# Mutating a helical minibinder against a Nocardia ESAT-6-like protein

The binder covered a long, largely helical face of an ESAT-6-like protein from Nocardia, a strip of aliphatic and aromatic side chains bordered by polar and charged ones. The starting design, an 86-residue minibinder, laid two helices along it.

Target sequence: MALTSLGGGSDAVGLEAGGISKVVSDLQDAITNLRNSVNQIDQAAQDAKNGWKGQASDKFNQVADAWNDEAKDLNQKLNAFSEAVDQGSKQLQSMDEV

Starting binder: QKKKKKKKEKKKEKKAEKKLKKKRKSIKNHSKKLLKEFKDQVKILEKLISKKEDKKIKREADDVKRSADRLIKKFEEFLELMEKAD

Folding the sequences together gives this model.
């Protein structure tokens, strides 16, 4: 059984091929669920911004805009995380030949 | 006659205000549920990566975690404003 580093770092990771597939699937599912949750919360923030228009409006707008900026940042980090998981999976699969 | 028109306008305004207040309550309750679900999903991610030794995957996951924590704090601020505005 060959061990190799995921993600191209200096660290060694001990993974079995069957366990790698499940771990990758669980991580990609968690990423998808987080992305969906961010999108739903973003929509809820926009709904609240529109629903409270004309009351405490400056405060609502400021917090909603800041939240939207943070949501964009999280989506970018979810993309980078998804790529790191995908790259690690490909490296292990390519080494596990039949 | 002319009184009727003004009363009809006032009744229409009251109905719209009641509908808006109901929508705000629905938005608030849904937002609280979404935040709880988001926190639960972050915990699931943390459990999955706590057993992972790949430094790149763990670093990227830590970046996600930090960004998620900032989002949680910001949305908790938003929920607090909703409570105060009611």
């Amino acid at each position: 059984m060959a061990l190799t580093s995921l993600g191209g770092g200096s660290d060694a990771v001990g993974l079995e091929a069957g366990g790698i597939s499940k771990v990758v699937s669980d991580l990609q599912d968690a990423i998808t669920n987080l992305r969906n949750s961010v999108n739903q919360i973003d929509q809820a923030a926009q709904d609240a911004k529109n629903g409270w228009k004309g009351q405490a409006s400056d405060k609502f707008n400021q917090v909603a805009d800041a939240w939207n900026d943070e949501a964009k940042d999280l989506n970018q980090k979810l993309n980078a995380f998804s790529e790191a998981v995908d790259q690690g999976s490909k490296q292990l699969q390519s080494m596990d030949e039949v | 006659q002319k009184k009727k028109k003004k009363k009809k306008e006032k009744k229409k305004e009251k109905k719209a205000e009641k509908k808006l207040k109901k929508k705000r309550k629905s938005i608030k309750n849904h937002s609280k549920k979404l935040l709880k679900e988001f926190k639960d999903q972050v915990k699931i991610l943390e459990k999955l990566i706590s057993k992972k030794e790949d430094k790149k995957i763990k670093r990227e996951a830590d970046d996600v975690k930090r960004s998620a924590d900032r989002l949680i704090k910001k949305f908790e601020e938003f929920l607090e404003l909703m409570e105060k505005a009611d």

All structures and outcomes here were computed by structure prediction, and none was measured in a laboratory. Each design added mutations to the current lead, initially the starting binder, and was compared with it.

## L34Y/L35F/F78S

Binder Leu34 rested on target Gln40 and Ile41, Leu35 grazed Ile41, and Phe78 lay against target Ala45, Ala48, Phe60, Val63 and Ala64. Next to the current lead, this variant was predicted to bind about equally well, and it was not kept.

Ser78 left that patch and met only target Trp67, while Phe35 reached Ile41 and Trp67, and Tyr34 traded Ile41 for Ala44. New aromatic packing may have offset the lost ring.

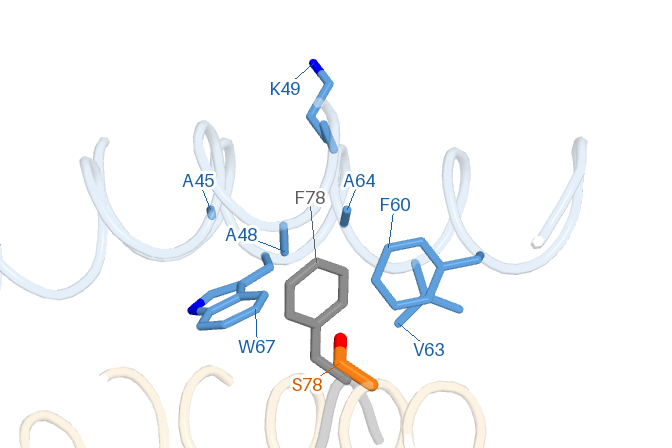
F78S near target Ala45, Phe60 and Trp67, with the old side chain gray, the new one orange and target residues blue. The close-ups each come from a single predicted structure, whose polar contacts are dashed; the text counts only contacts that most of the models share.

## F78M

Binder Phe78, on the nonpolar patch around target Phe60 and Val63, was now mutated alone. In the model, methionine appeared to enhance binding, and this design became the lead.

Met78 touched the same target residues as the ring had, so the contacts did not explain the gain. A flexible nonpolar chain may have fitted the patch more easily.

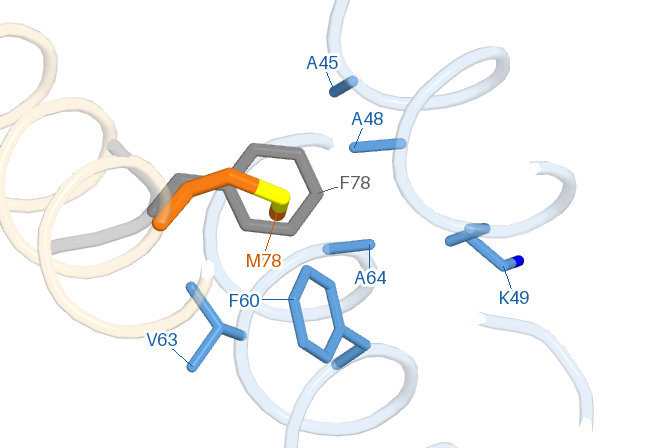
F78M among target Ala45, Ala48, Phe60, Val63 and Ala64.

## R70Y/E77D

Binder Arg70 formed salt bridges with target Glu70 and Asp73, and binder Glu77 brushed target Val63. The mutant was expected to bind about as avidly as the current lead, which stayed.

Tyr70 still lay against target Glu70 but lost the salt bridges, and Asp77 had no lasting contact. Those charge pairs seemed dispensable, perhaps because water competes for them.

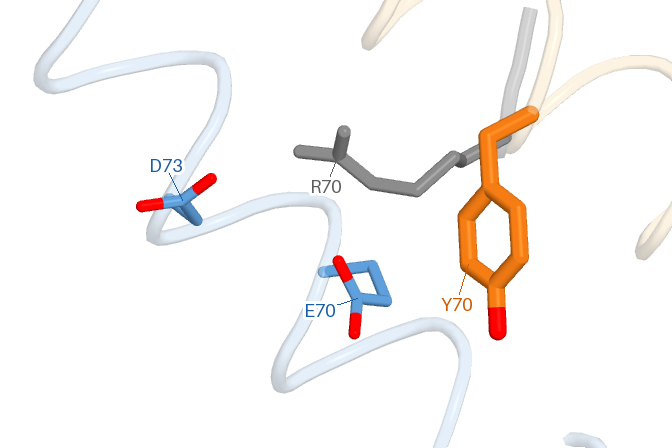
R70Y beside target Glu70 and Asp73.

## S31L/I57M/K74R

Binder Ser31 grazed target Ala44, Ile57 sat against target Phe81, Ala84 and Val85, and Lys74 touched target Ala66. Given these mutations, the model expected diminished binding, and they were dropped.

Leu31 packed against Ala44, and Arg74 gained target Val63, Trp67 and a salt bridge to Glu70. Met57, however, kept only Val85, and binder Arg24 lost its hydrogen bond to target Gln55. These losses may have outweighed the additions.

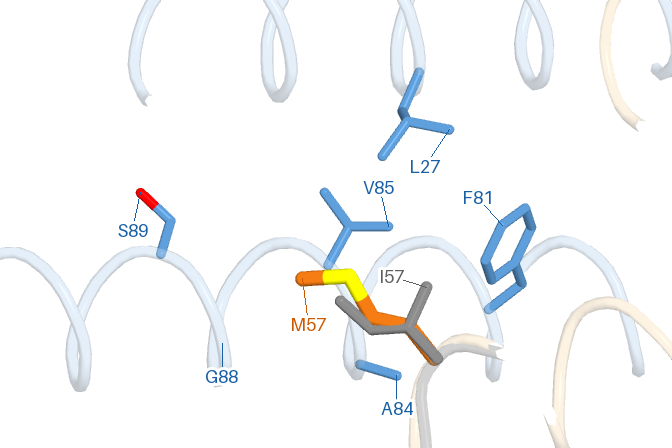
I57M near target Phe81, Ala84 and Val85.

## S31V/F38L/F75W

Binder Ser31 lay just within reach of target Ala44. Binder Phe38 contacted target Leu34, Val38, Ile41 and Leu74, and Phe75 contacted target Ile41 and Trp67. Predicted association was disfavored relative to the current lead, which was retained.

Val31 made no stable contact, Trp75 kept the old partners, and Leu38 only skimmed target Leu34. Losing the broad reach of Phe38 was a plausible cause, though it was not tested alone.

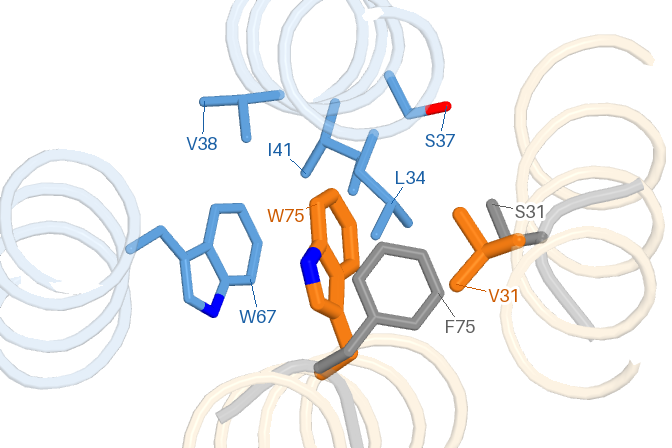
F75W and S31V, with the old binder overlaid on the new pose, near target Leu34, Ile41 and Trp67.

## Q41S/L81K

Binder Gln41 touched target Leu34, and binder Leu81 covered target Lys59, Phe60 and Val63. Compared with the current lead, this variant was predicted to bind worse and was set aside.

Ser41 kept its contact, while Lys81 held Phe60 and Val63 but lost Lys59. A positive charge beside a target lysine and a nonpolar patch may have been unfavorable.

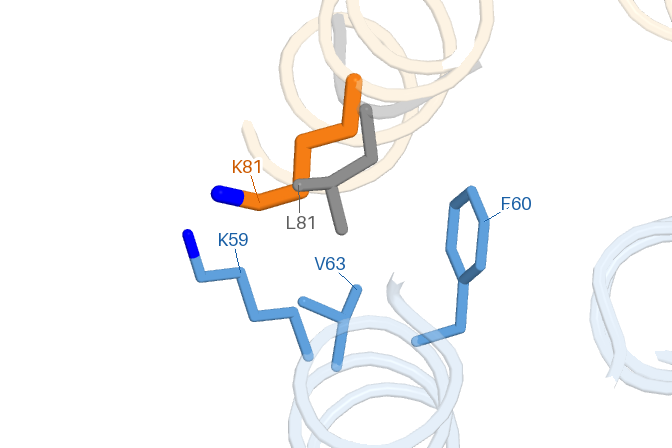
L81K beside target Lys59, Phe60 and Val63.

## E53I/F75L

Binder Glu53, in the loop between the helices, had no persistent contact, and Phe75 leaned on target Ile41 and Trp67. The modeled pair appeared to enhance binding and was carried forward.

Ile53 grazed target Val23, and Leu75 kept both partners. Hydrogen bonds appeared from binder Gln41 to target Asn33 and from binder Lys56 to target Gln87. A smaller residue at 75 may have let the helices settle, consistent with the setback involving tryptophan, but the loop mutation could also have contributed.

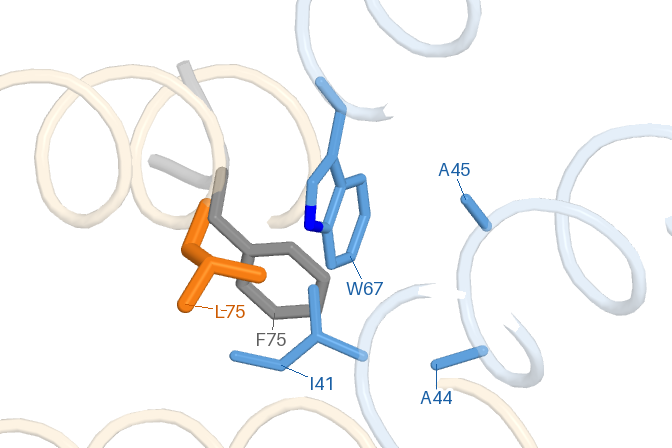
F75L near target Ile41, Ala44, Ala45 and Trp67.

## A68I/L71I

Binder Ala68 just reached target Leu74, while Leu71 lay against target Ile41, Trp67, Glu70 and Ala71. This mutant was expected to bind far less avidly than the current lead and was discarded.

Ile68 pressed against Leu74, and Ile71 exchanged Ile41 and Ala71 for Leu74. Farther away, binder Leu45 lost target Phe81. Two β-branched side chains on neighboring turns may have crowded the middle of the interface.

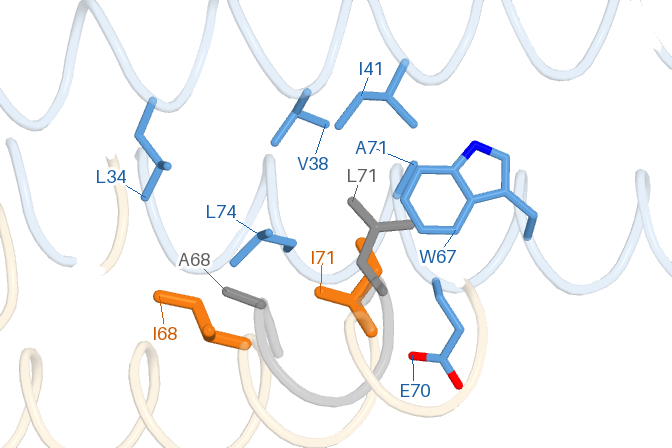
L71I and A68I near target Ile41, Trp67, Glu70 and Leu74.

## R24L/L48A

Binder Arg24 lay on target Trp52 and hydrogen-bonded to Gln55 and the Gly51 backbone. Binder Leu48 rested on target Asp26 and Leu27. With both replaced, the model expected greatly diminished binding, so the lead stood.

The binder shifted: Leu24 met target Ala44, Ala48 only brushed target Leu15, and binder Ile27 left target Asp47, Ala48 and Trp52. Removing hydrogen bonds at one end and packing at the other probably let the first helix slide.

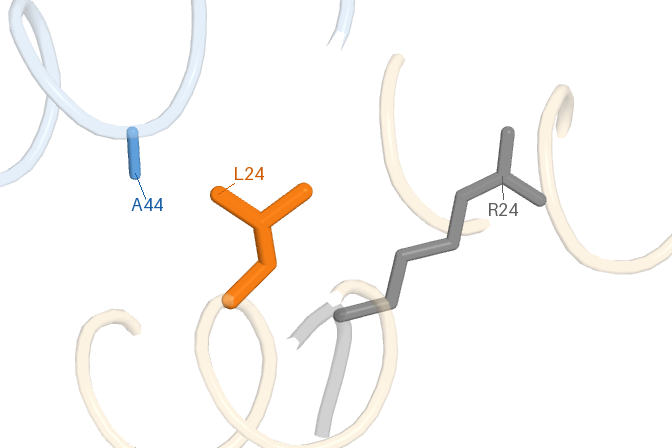
R24L near target Ala44, with the old binder overlaid on the new pose.

## I53L/A68K

Binder Ile53 and Ala68 lightly touched target Val23 and Leu74, respectively. Predicted association was strongly disfavored relative to the current lead, and neither mutation was kept.

The model could not place this binder reliably, leaving no contacts to interpret. A long, charged lysine facing target Leu74 seemed the likelier problem, particularly after the earlier setback involving a larger residue at 68.

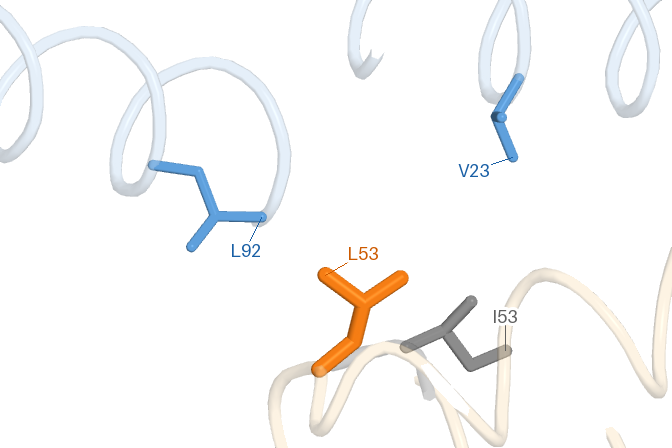
I53L near target Val23 and Leu92.

## A61D/A85Q

Binder Ala61 sat against target Phe81, and the backbone of binder Ala85 hydrogen-bonded to target Gln55. Against the current lead, this variant was predicted to bind far worse and was abandoned.

No trustworthy arrangement of the complex emerged. Aspartate would put a charge against the Phe81 ring, and glutamine a polar group near target Trp52 and Phe60. Either could have been costly.

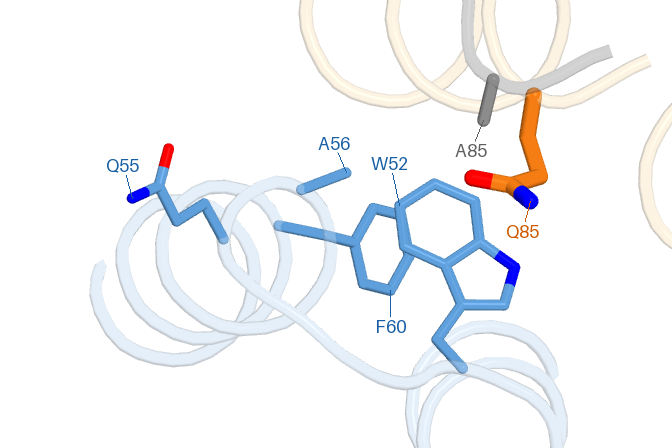
A85Q near target Trp52, Gln55, Ala56 and Phe60.

## D63E/D86K

Binder Asp63 lay against target Lys77, and the terminal Asp86 skimmed target Trp52. In the model, these mutations appeared to leave binding essentially unaffected, and the lead was unchanged.

Glu63 kept the lysine contact, while Lys86 had no regular partner. Preserving the acid at 63 and reversing a charge at the fringe probably disturbed little.

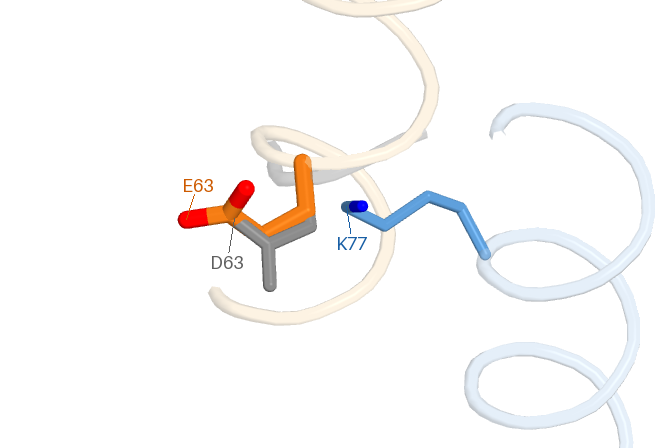
D63E beside target Lys77.

## A61G/A68S/L71A

Binder Ala61 contacted target Phe81, Ala68 grazed target Leu74, and Leu71 touched target Ile41, Trp67, Glu70 and Ala71. The triple mutant was expected to bind more avidly than the current lead and replaced it.

All three new residues made only light contact: Gly61 with Phe81, Ser68 with Leu74, and Ala71 with Trp67 and Glu70. Binder Met78 gained target Ala45 but lost Trp67. Small side chains may have let the second helix sit more comfortably, which would also fit the losses with larger residues at these positions. No single mutation could be credited.

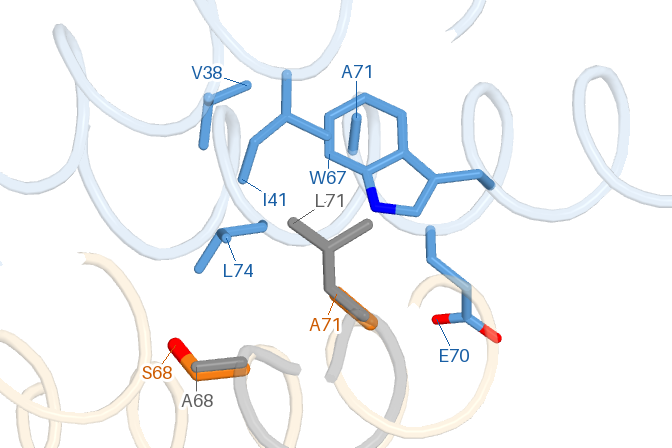
L71A and A68S near target Trp67, Glu70 and Leu74.

## R24F/D63E

Binder Arg24 hydrogen-bonded to target Gly51 and Gln55 while lying on Trp52, and binder Asp63 touched target Lys77. For this pair, the model expected diminished binding, and the lead was kept.

Phe24 packed against target Ala48 and Trp52 without those hydrogen bonds, and binder Ile27 lost Trp52. Glu63 still touched Lys77 and had been tolerated before, so losing the arginine was the likely cause.

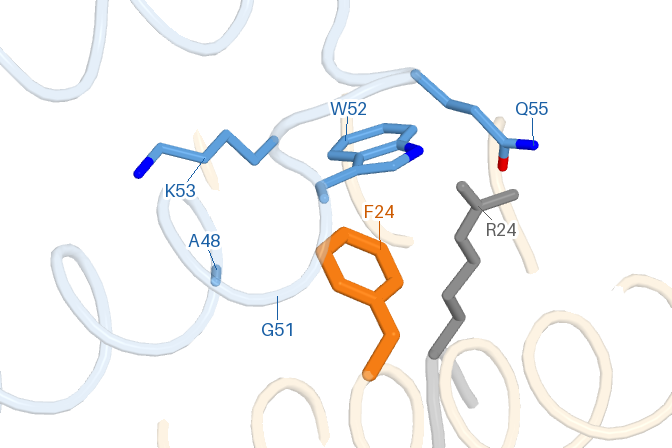
R24F near target Ala48, Gly51, Trp52 and Gln55.

## K2F/K84E

Neither Lys2 nor Lys84 of the binder had a sustained contact with the target. Predicted association was on par with the current lead, and the mutations were not adopted.

Phe2 and Glu84 also stayed clear of the target, which probably explained why such large chemical changes mattered so little.

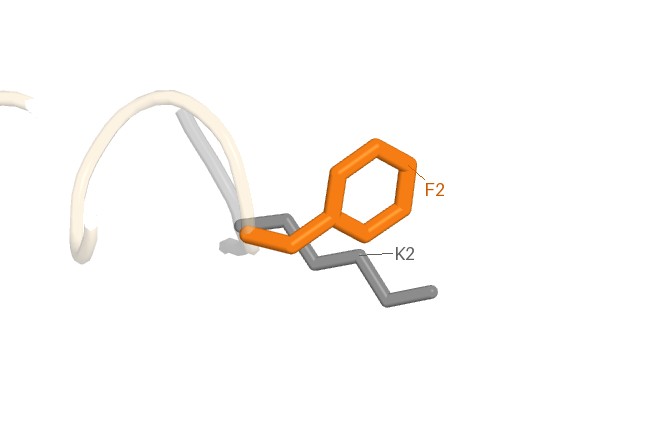
K2F, with the old binder overlaid on the new pose and no target residue close enough to draw.

## S50A

Binder Ser50, late in the first helix, had no stable partner on the target. Next to the current lead, the variant was predicted to bind about equally well and was not taken forward.

Ala50 found no partner either. Target Trp67 swapped its contact with binder Leu75 for one with Met78, and binder Ile53 settled onto target Val23, apparently to no net effect.

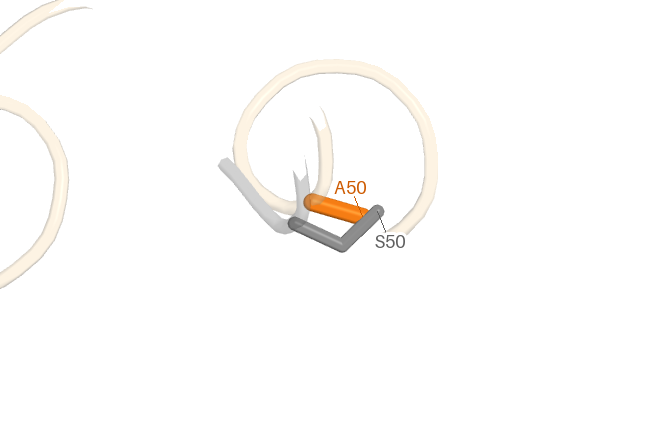
S50A, with no target residue near enough to be shown.

## I53A/V64A

Binder Ile53 brushed target Val23, and Val64 nestled among target Lys77, Leu78 and Phe81. The modeled mutations appeared to impair binding severely and were dropped.

Ala53 lost its contact, Ala64 no longer reached Leu78, and binder Gln41 lost its hydrogen bond to target Asn33. Shortening the valine may have left a nonpolar gap, though the loop mutation could have shared the blame.

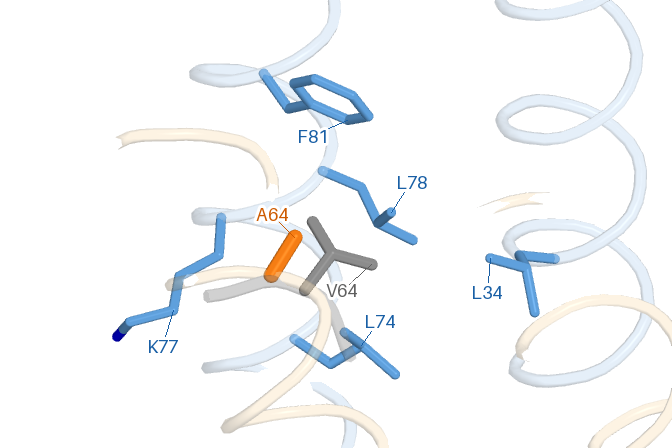
V64A near target Lys77, Leu78 and Phe81.

## I53F/V64D

Binder Ile53, near target Val23, and Val64, against target Lys77, Leu78 and Phe81, were mutated again. This design was expected to bind far less avidly than the current lead, which remained in place.

Phe53 reached target Ile20. Asp64 kept the valine's neighbors but placed a carboxylate against Leu78 and Phe81, probably at a cost in lost hydration. Both substitutions at 64 suggested a need for nonpolar bulk, although each came with a mutation at 53.

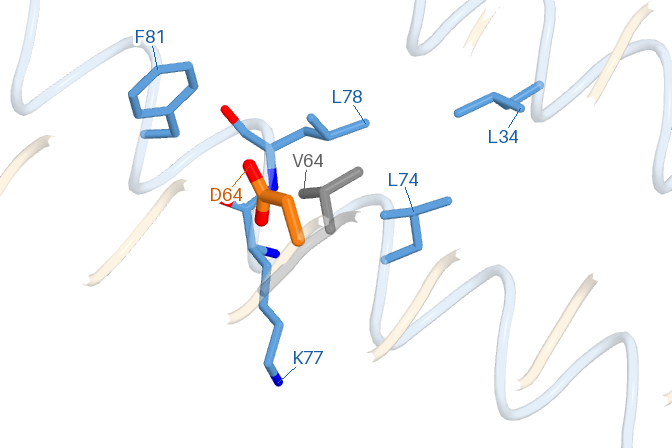
V64D near target Lys77, Leu78 and Phe81.

## E77N/A85L

Binder Glu77 grazed target Val63, and Ala85 rested on target Trp52. Given these mutations, the model expected improved binding, and the design became the lead.

Asn77 had no lasting contact, while Leu85 spread across target Trp52, Ala56 and Phe60. Binder Met82 gained target Ala48, though Met78 lost Phe60. Leucine covering this aromatic patch was the likelier source of the gain, and would fit the poor result involving polar glutamine, but it was not tested alone.

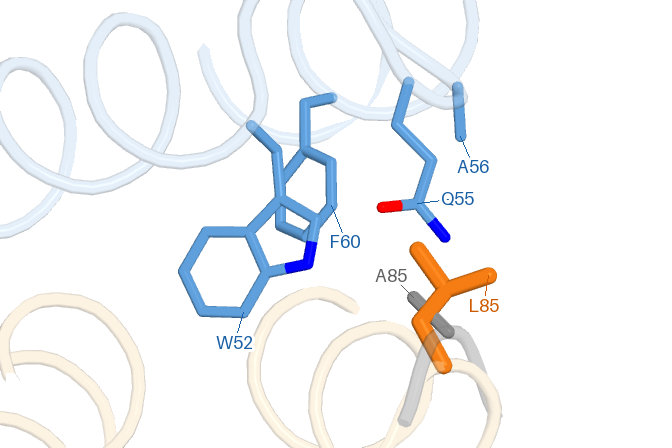
A85L near target Trp52, Ala56 and Phe60.

## The final design

The best design overall combined E53I, A61G, A68S, L71A, F75L, E77N, F78M and A85L. It was predicted to bind far better than the starting binder, with a confidently modeled interface.

Final binder: QKKKKKKKEKKKEKKAEKKLKKKRKSIKNHSKKLLKEFKDQVKILEKLISKKIDKKIKREGDDVKRSSDRAIKKLENMLELMEKLD

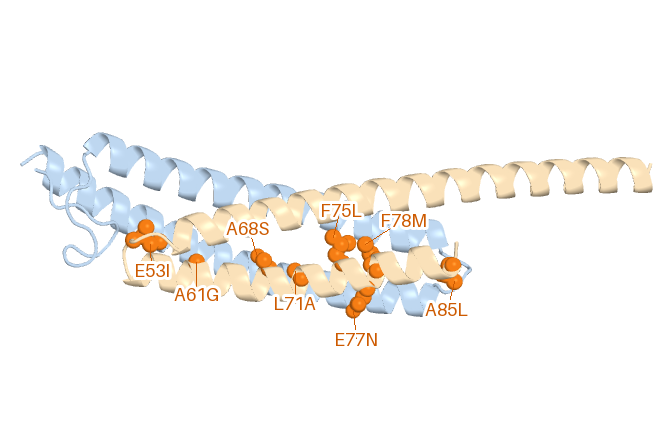
The whole final complex, with the target pale blue, the binder pale orange and side chains that differ from the start as orange spheres.

## What this target wants from a binder

The predictions favored nonpolar cover for the patch around target Trp52, Phe60 and Val63, supplied by binder Met78, Leu81, Met82 and Leu85. Only F78M was shown to help the prediction by itself, so the other preferences were inferred from combined mutations.

Along the rest of the strip, the models favored aromatic Phe38 against target Leu34, Ile41 and Leu74, and aliphatic residues elsewhere: Leu75 on target Ile41, Leu48 on Leu27, Ile57 on Val85, and Val64 between Leu78 and Phe81. Binder Arg24 appeared to secure one end by hydrogen-bonding to target Gly51 and Gln55. Isoleucine at binder position 53 accompanied a gain, but its role remained uncertain.

Small residues were favored at binder positions 61, 68 and 71, facing target Phe81, Leu74 and Trp67. The salt bridges of binder Arg70 seemed optional, and positions 2, 50, 84 and 86 tolerated the changes tried. The predictions argued against added bulk at binder position 68, charges at 61, 64, 68 or 81, a polar residue at 85, and a nonpolar replacement for Arg24.